# Fitting an antibody to a helix and strand of a YbaK domain

The binder covers a helix, a loop and the following strand near the N-terminus of its target, a YbaK/aminoacyl-tRNA synthetase-associated domain-containing protein from a Micrarchaeota archaeon.

Target: MNEQRLIAMLELNHIEHRIVRHAPVYNIAEACSELGKKPKEEVKNLLLKDEKGFFLLVILGDRKADLKALQIARKTKKISLATPEEVKEKTGVSVGAVNLFSYPIVYVDYSVCSLEEINVHPDDNSVTVFAETTGALKLLKNPVFGSFSKS

Starting antibody Fv: VH: QVQLVESGGGVVQPGRSLRLSCAASGFTVGDYVMHWVRQAPGKGLEWVAVMMRYVNEKDYVDSVKGRFTISRDNSKNTLYLQMNRLRAEDTAVYYCARKEYEKKGDEERYHPFGMDVWGQGTTVTVSS VL: DIQMTQSPSSLSASVGDRVTITCRASQGIKKHLGWYQQKPGKAPKRLIYAVSRLDSGVPSRFSGSGSGTEFTLTISSVQPEDFVTYYCLQGYSNYNTFGGGTKVEIK

Computed backbone of the complex, before any changes:
């Protein structure tokens, strides 16, 4: 999703947000450093796959996917990360540009709901949009909430 | 120096058309959400239409839907209101207005702001 | 559609009086409420945004308050130039909606 479409979507839905321009970043550690944020204050978006197909997992930046919890929720046996090639094919963007709107099947860890704002990266790694959490999550079609992360 | 200047108003008969123009200076019209607002003689302000920034999304007050079209031409830095099948109740002063955004250095904030910049208006009179 | 009910539609005051104008929204609009002043023959001018924030150059006698659905513009000591018309505006929806207006007249 390019920057202008993301901004227009947030504006059309009356979601409070701020747009920050910064030096290019390639991972959550660089993004946090550039934005003066801690990993627990931002989300990361992982494209995962199992026997039923692909899905997006949204968790706090300082946590890890709980694959056992996800297997139970998905009713599948084997979950792995999508390859960089699969990310590009399924989302249209590179791994570093995946945001919570990049794939229609979304699993959201409950800890994300404690944030006041969620970082959303458009297809530009020098721009970060912070959207109000409740509003941003409401734009997801049929998200699945649960305890999907661990330290 | 930020400015909006409307033009294209006049006296027309019912059923005719007019196109209003709103020339912007000091900013790029496509970077802002833009509005048309009207005021009938002796009446209050009525919002008419909005043009969203960056995308071709627009909306209208119900009384003008299907008759009025808001648009912009970024090459001329101009907002338009095409008014078709005009009625006597469309008689008003028409203002264009810009939605404000706060910019601080490298950060822009979506704020619950209204319209910070208004044109002086152009008068449309629809009478037989 | 979010309707804005502004009251009173007119009021009379003497110079130095405290003037209060109220707007009620038909649903919650958070902080997306502004106040506008309009002099005869002129375009509206924004006085207050985000409920209570004064625009640049607006005298400190103007103040705004409220939350949710009920909002107030106050002029603490009305001056001769303040005998004009005031409007509230909600910007919470794409359909921006003005209140009906309040004409402040000299007593």
């Amino acid at each position: 999703m390019n920057e202008q479409r993301l901004i227009a979507m947030l504006e059309l839905n009356h979601i409070e947000h701020r747009i920050v321009r910064h030096a290019p970043v390639y991972n959550i550690a660089e993004a946090c450093s550039e934005l003066g944020k801690k990993p627990k204050e931002e989300v990361k978006n992982l494209l995962l796959k199992d026997e039923k197909g692909f899905f997006l997992l949204v968790i706090l930046g300082d946590r890890k996917a709980d694959l056992k919890a996800l297997q139970i929720a998905r009713k599948t046996k084997k979950i792995s990360l999508a390859t960089p090639e699969e990310v590009k094919e399924k989302t249209g963007v590179s791994v570093g540009a995946v945001n919570l709107f990049s794939y229609p099947i979304v699993y959201v860890d409950y800890s994300v709901c404690s944030l006041e704002e969620i970082n959303v990266h458009p297809d530009d790694n020098s721009v970060t949009v912070f959207a109000e959490t409740t509003g941003a999550l409401k734009l997801l079609k049929n998200p699945v909430f649960g305890s999907f992360s661990k330290s | 120096q930020v400015q909006l200047v409307e033009s294209g108003g006049g006296v027309v008969q019912p059923g005719r058309s007019l196109r209003l123009s709103c020339a912007a200076s000091g900013f790029t019209v496509g970077d802002y959400v833009m509005h048309w607002v009207r005021q009938a003689p002796g009446k209050g302000l009525e919002w008419v239409a909005v043009m969203m920034r960056y995308v071709n999304e627009k909306d209208y007050v119900d009384s003008v839907k299907g008759r009025f079209t808001i648009s912009r031409d970024n090459s001329k830095n101009t907002l338009y209101l095409q008014m078709n099948r005009l009625r006597a109740e469309d008689t008003a002063v028409y203002y264009c207005a810009r939605k404000e955004y706060e910019k601080k250095g490298d950060e822009e904030r979506y704020h619950p702001f209204g319209m910070d910049v208004w044109g002086q208006g152009t008068t449309v009179t629809v009478s037989s | 559609d979010i309707q804005m009910t502004q009251s009173p539609s007119s009021l009379s005051a003497s110079v130095g009086d405290r003037v209060t104008i109220t707007c009620r929204a038909s649903q919650g609009i958070k902080k997306h409420l502004g106040w506008y002043q309009q002099k005869p023959g002129k375009a509206p001018k924004r006085l207050i945004y985000a409920v209570s924030r004064l625009d640049s150059g607006v005298p400190s006698r103007f103040s705004g308050s409220g939350s949710g659905t009920e909002f107030t513009l106050t002029i603490s000591s009305v001056q001769p130039e303040d005998f004009v018309t005031y409007y509230c505006l909600q910007g919470y929806s794409n359909y921006n909606t003005f209140g009906g207006g309040t004409k402040v007249e000299i007593k």

Binder residues are marked HC (heavy chain) or LC (light chain) and numbered sequentially along each chain; unmarked residues are the target's. HC CDR-H2 meets the helix (Gln4 to Leu12), CDR-H3 follows the strand (His17 to Arg21), and CDR-L3 reaches His14 in the loop.

All structures and outcomes here come from computation, and none from an assay. Each variant is built on and compared with the running best, initially the starting design.

## Variant 1: HC Glu107 to Val, HC His111 to Gly

What do these CDR-H3 mutations do beside the strand?

Result: They are predicted to stabilize the complex and are carried forward. HC Val107 gives up glutamate's salt bridge to Arg18 but still packs against Val20, a suitably nonpolar partner. HC Gly111 grazes Glu16, where histidine had no steady contact. Either mutation could supply the gain.

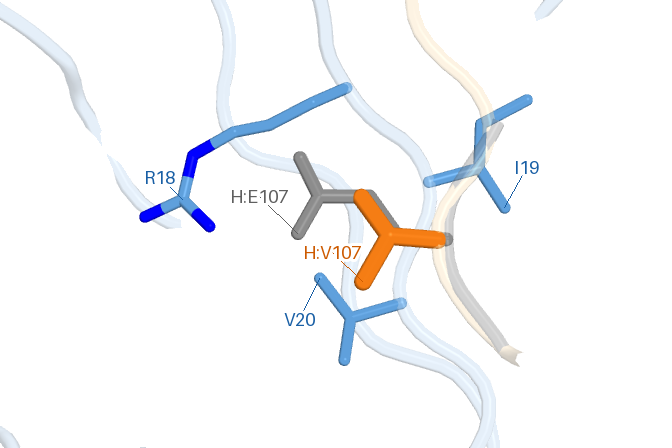
HC Glu107 to Val near target Arg18, Ile19 and Val20, with the old side chain gray, the new one orange and the target blue. Dashes in these pictures mark polar contacts in a single prediction; the discussion ignores those that don't recur across predictions.

## Variant 2: HC Asp106 to Glu, HC Arg109 to Asp

How do these acidic replacements suit an arginine-bearing strand?

Result: The pair is expected to hurt badly and is dropped. HC Asp106 had a backbone hydrogen bond with Arg21, and HC Arg109 lay against Arg18 despite their like charges. Aspartate looks complementary to Arg18, yet no reliable pose emerges, so contacts cannot explain the loss.

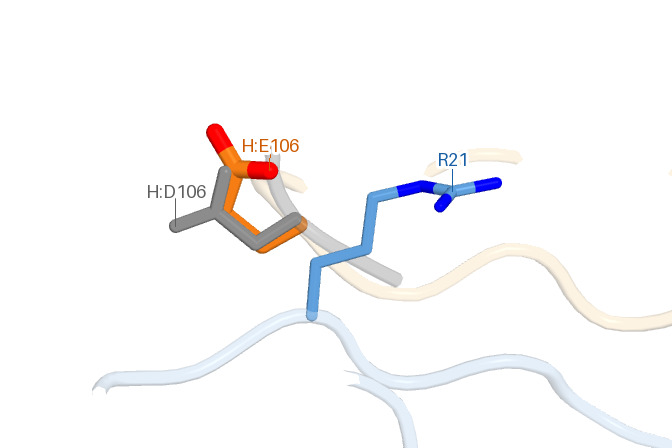
HC Asp106 to Glu beside target Arg21.

## Variant 3: HC Met52 to Trp, HC Asp106 to Asn

What follows from a ring in CDR-H2 and an amide in CDR-H3?

Result: The mutations are predicted to be harmless but bring no gain, so the running best stands. HC Trp52 keeps methionine's contact with Leu12 and loses Glu11. HC Asn106 trades packing on Arg21 for another hydrogen bond to its backbone. HC Tyr110 shifts from Glu11 to Ile19, which HC Glu108 stops packing against.

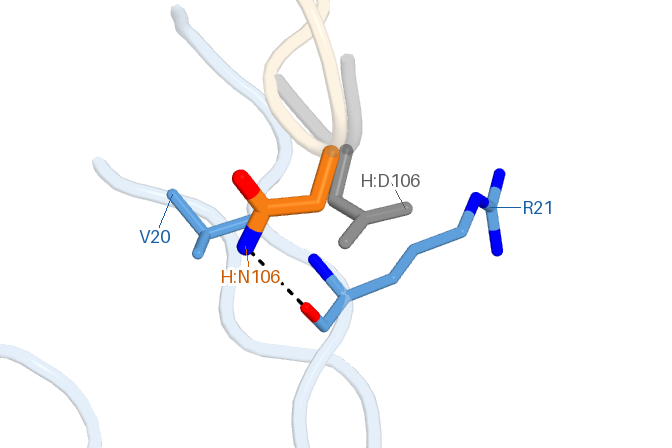
HC Asp106 to Asn near target Val20 and Arg21.

## Variant 4: HC Tyr110 to Ser, HC Pro112 to Tyr

What happens when tyrosine leaves one CDR-H3 position and appears at another?

Result: Predicted stability is about unchanged, and neither mutation is kept. HC Ser110 loses the ring's packing on Glu11 and Ile15, but retains the backbone pairing with His17 and adds a hydrogen bond to that backbone, perhaps compensating. HC Tyr112 loses proline's contact with Glu16.

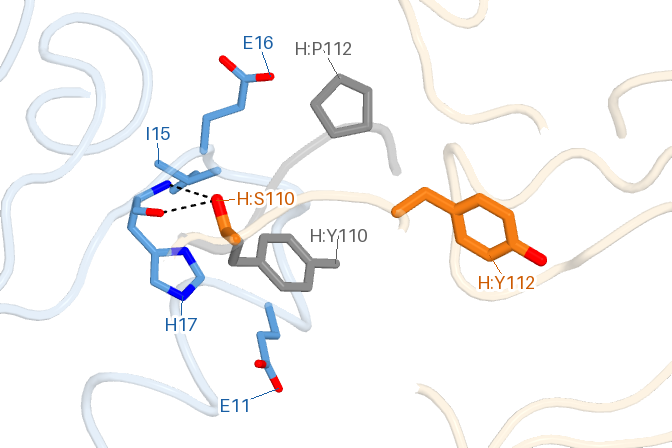
HC Tyr110 to Ser and HC Pro112 to Tyr near target Glu11, Ile15, Glu16 and His17.

## Variant 5: HC Glu108 to His, HC Arg109 to Asp

How does the middle of CDR-H3 respond?

Result: A large destabilization is predicted, and the variant is discarded. HC Glu108 paired its backbone with Ile19, next to HC Arg109 on Arg18; now the antibody cannot be placed confidently. HC Asp109, shared with variant 2, is a suspect but is never tested alone.

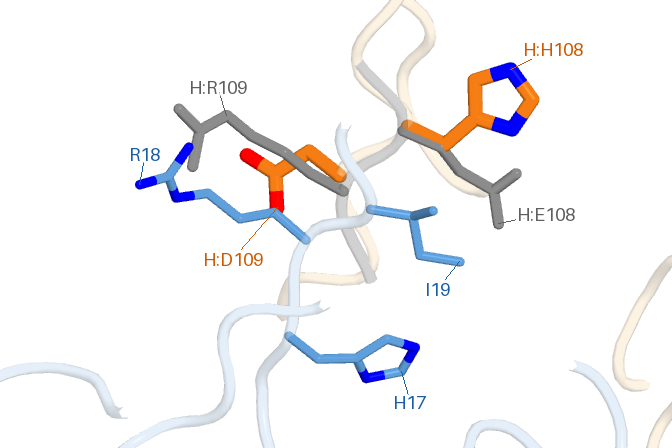
HC Glu108 to His and HC Arg109 to Asp near target His17, Arg18 and Ile19.

## Variant 6: HC Val107 to Ala, HC Pro112 to Trp

What comes of shrinking one CDR-H3 residue and enlarging another?

Result: This is predicted to be very harmful and goes no further. HC Ala107 no longer reaches Val20, and HC Asp106 stops packing against Arg21. HC Trp112 hydrogen-bonds to Glu16, where proline packed. Lost nonpolar contact along the strand may outweigh that bond.

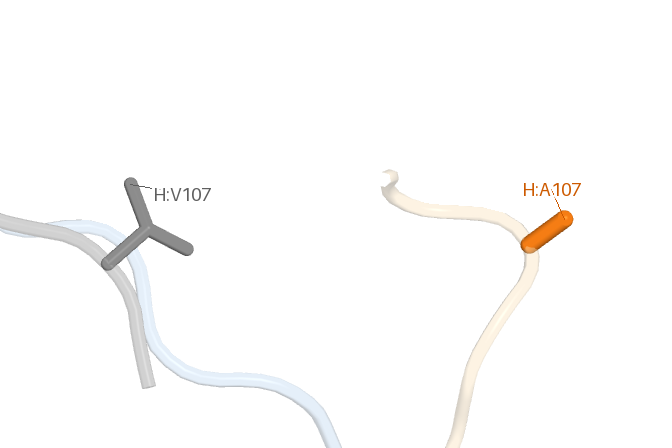
HC Val107 to Ala, with the old binder laid onto the new pose and no target residue close enough to draw.

## Variant 7: HC Tyr54 to Leu, LC Tyr92 to Glu

What do these replacements do at the helix and loop?

Result: They are expected to hurt greatly and are set aside. HC Tyr54 covered Gln4 and Ile7, whereas leucine meets Ile7 and Ala8, perhaps lacking the ring's reach. LC position 92 in CDR-L3 only brushes His14 before and after, though its new charge could also matter.

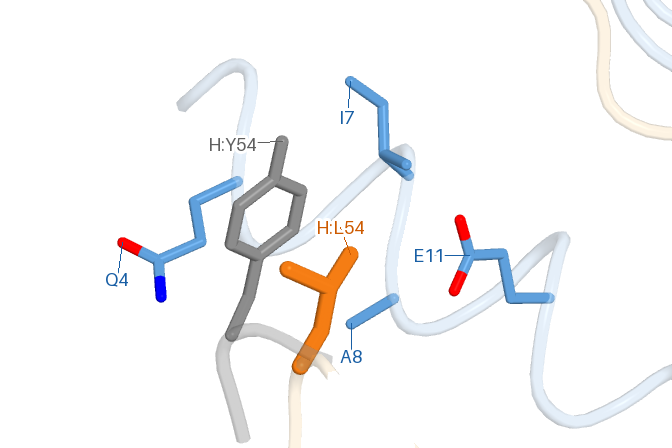
HC Tyr54 to Leu near target Gln4, Ile7, Ala8 and Glu11.

## Variant 8: HC Val33 to Lys, HC Arg53 to Val

What if a positive charge moves from CDR-H2 to CDR-H1?

Result: The move is predicted to destabilize the complex and is not adopted. HC Val53 touches Glu11 but cannot form arginine's salt bridge. HC Lys33 skims Glu11, as valine did, and also His14. New salt bridges, from HC Lys99 to Glu11 and HC Glu108 to Arg21, apparently fail to compensate.

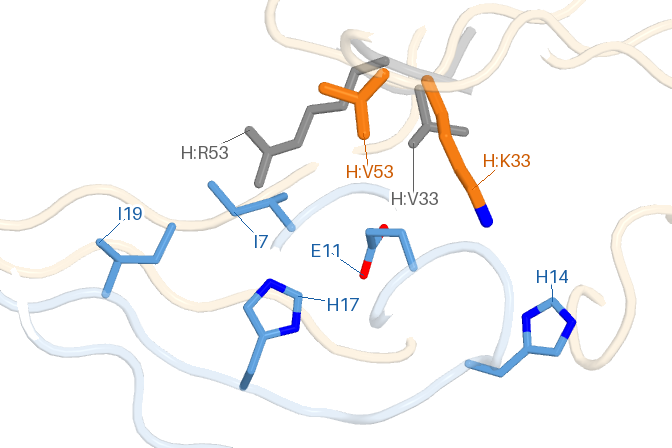
HC Arg53 to Val and HC Val33 to Lys near target Ile7, Glu11, His14, His17 and Ile19.

## Variant 9: HC Arg109 to Thr, HC Pro112 to Gly

How does CDR-H3 fare with a neutral residue facing Arg18 and a glycine farther along?

Result: The pair is predicted to be harmful, so the running best stays. HC Thr109 still contacts Arg18, without the like-charge pairing. HC Gly112 loses Glu16, but variant 4 tolerated that loss. Threonine's smaller surface or glycine's flexibility may be responsible.

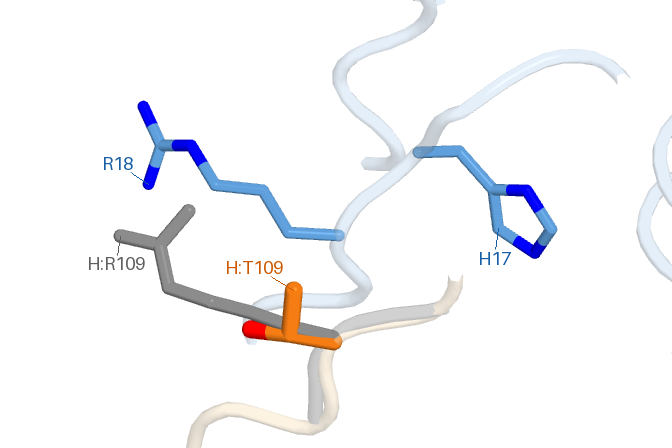
HC Arg109 to Thr near target His17 and Arg18.

## Variant 10: HC Arg53 to Ser, HC Tyr110 to Glu

What happens when these neighbors of Glu11 change together?

Result: They are predicted to destabilize the complex severely and are rejected. No trustworthy pose remains to inspect. Serine cannot replace HC Arg53's salt bridge, and glutamate puts an acid where HC Tyr110 packed against Glu11, so repulsion is plausible.

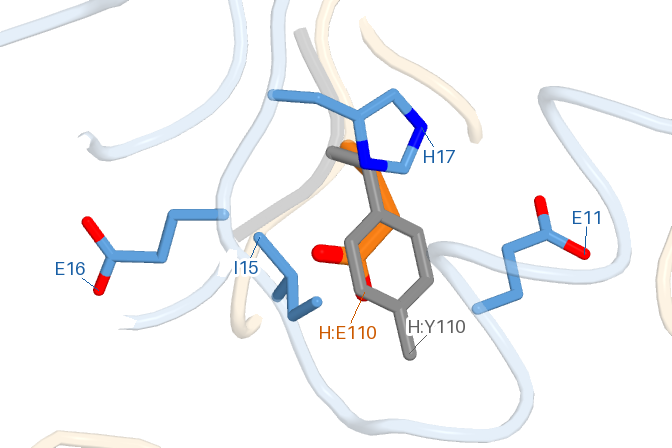
HC Tyr110 to Glu near target Glu11, Ile15, Glu16 and His17.

## Variant 11: HC Asp106 to Asn, LC His32 to Phe

How does this amide perform alongside a CDR-L1 mutation?

Result: The combination is expected to help and becomes the running best. HC Asn106 keeps the backbone pairing with Arg21 and again swaps packing for an extra bond to its backbone; unlike aspartate, an amide can donate hydrogen bonds. LC Phe32 lightly touches His14 as well as histidine's partner, Glu16. HC Asn106 also appeared in the neutral variant 3, so its own share is uncertain.

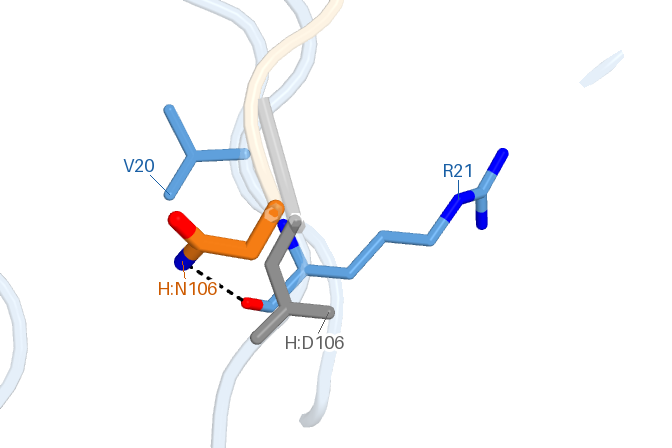
HC Asp106 to Asn beside target Val20 and Arg21.

## Variant 12: HC Glu108 to Tyr, LC Tyr92 to Leu

What do new side chains do at positions that bond to the target?

Result: They are predicted to be strongly harmful and are not retained. HC position 108 keeps its backbone bond to Ile19, and LC position 92 keeps its bond to His14. However, HC Tyr101 in CDR-H3 loses the hydrogen bond and packing it has with Glu11 in the running best, suggesting an indirect disturbance.

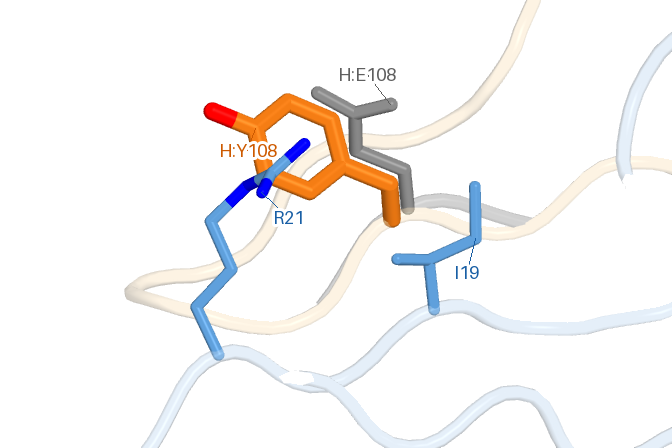
HC Glu108 to Tyr near target Ile19 and Arg21.

## Variant 13: HC Val33 to Thr, HC Tyr54 to Gly

How does the helix respond to a hydroxyl and a glycine?

Result: Expected stability falls sharply, and the running best is unchanged. HC Gly54 has no side chain to cover Gln4 and Ile7, and HC Thr33 loses valine's faint touch on Glu11. HC Tyr101 and HC Tyr110 also leave Glu11, the latter meeting Ile19, so the hold on the helix seems to loosen.

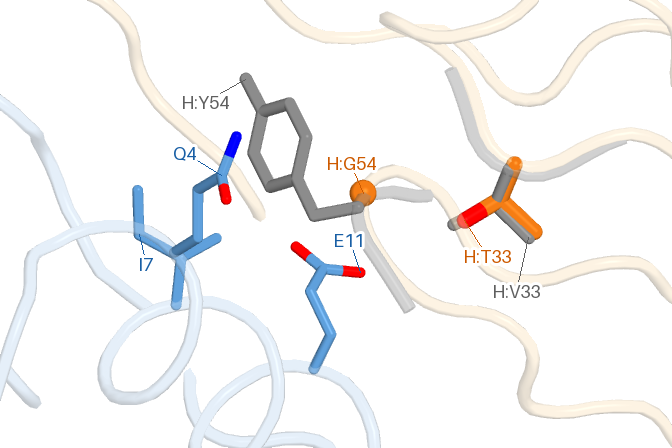
HC Tyr54 to Gly and HC Val33 to Thr near target Gln4, Ile7 and Glu11.

## Variant 14: HC Tyr54 to Asn, LC Phe32 to Ser

What happens when aromatic rings give way to small polar groups?

Result: The exchange is expected to hurt considerably and is dropped. HC Asn54 makes a backbone hydrogen bond with Gln4 but loses the ring's packing, while LC Ser32 has no steady contact. HC Tyr101 and HC Tyr110 again leave Glu11. A new salt bridge from LC Lys30 to Glu132 appears insufficient to compensate.

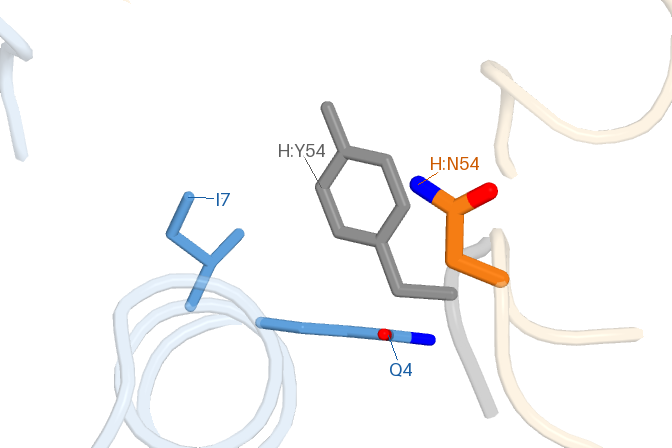
HC Tyr54 to Asn near target Gln4 and Ile7.

## Variant 15: HC Arg109 to Pro, LC Ser93 to Arg

What do a proline in CDR-H3 and an arginine in CDR-L3 bring?

Result: The prediction is a much less stable complex, and both are discarded. LC Arg93 packs against His14, which serine only grazed, but HC Pro109 merely skims His17 and Arg18. HC Pro112 loses Glu16, and LC Tyr92 loses its bond to His14. Proline's restricted backbone may distort the loop's fit.

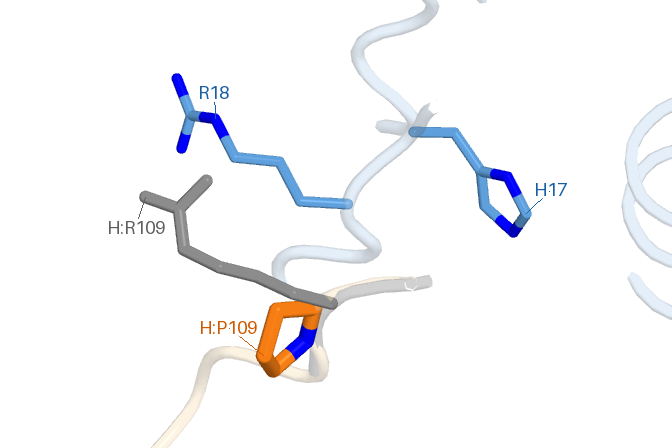
HC Arg109 to Pro near target His17 and Arg18.

## The best design

Variant 11 is the overall best, with a confidently modelled interface and far greater predicted stability than the start. It carries HC Asp106 to Asn, HC Glu107 to Val, HC His111 to Gly and LC His32 to Phe.

Sequence: VH: QVQLVESGGGVVQPGRSLRLSCAASGFTVGDYVMHWVRQAPGKGLEWVAVMMRYVNEKDYVDSVKGRFTISRDNSKNTLYLQMNRLRAEDTAVYYCARKEYEKKGNVERYGPFGMDVWGQGTTVTVSS VL: DIQMTQSPSSLSASVGDRVTITCRASQGIKKFLGWYQQKPGKAPKRLIYAVSRLDSGVPSRFSGSGSGTEFTLTISSVQPEDFVTYYCLQGYSNYNTFGGGTKVEIK

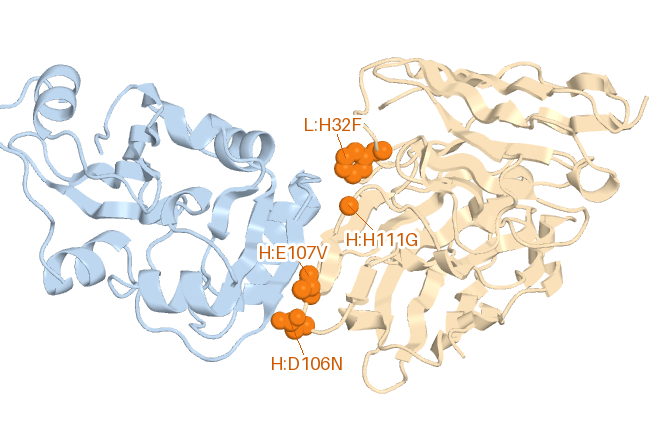
The whole final complex, target pale blue and binder pale orange, with side chains that differ from the start as orange spheres.

## What this target wants

Because mutations came in pairs, preferences at single positions are inferences.

Along the strand, the predictions favor backbone pairing of HC Asn106, HC Glu108 and HC Tyr110 with Arg21, Ile19 and His17, plus a nonpolar HC Val107 against Val20. HC position 110 can tolerate serine. They also favor keeping HC Arg109 despite neighboring Arg18: every variant replacing it fares worse.

On the helix, they favor an aromatic HC Tyr54 over Gln4 and Ile7, with HC Met52, HC Val55 and HC Glu57 covering Ala8 and Leu12. Glu11 is best served by a positive HC Arg53 and a hydrogen-bonding HC Tyr101. At the loop, LC Tyr92 and LC Asn94 bond to His14, with LC Phe32 nearby.

The predictions argue against smaller side chains at HC positions 53, 54 and 107, acids at HC positions 109 and 110, and replacing HC Glu108 or LC Tyr92. A new salt bridge or hydrogen bond is not expected, by itself, to make up for lost packing.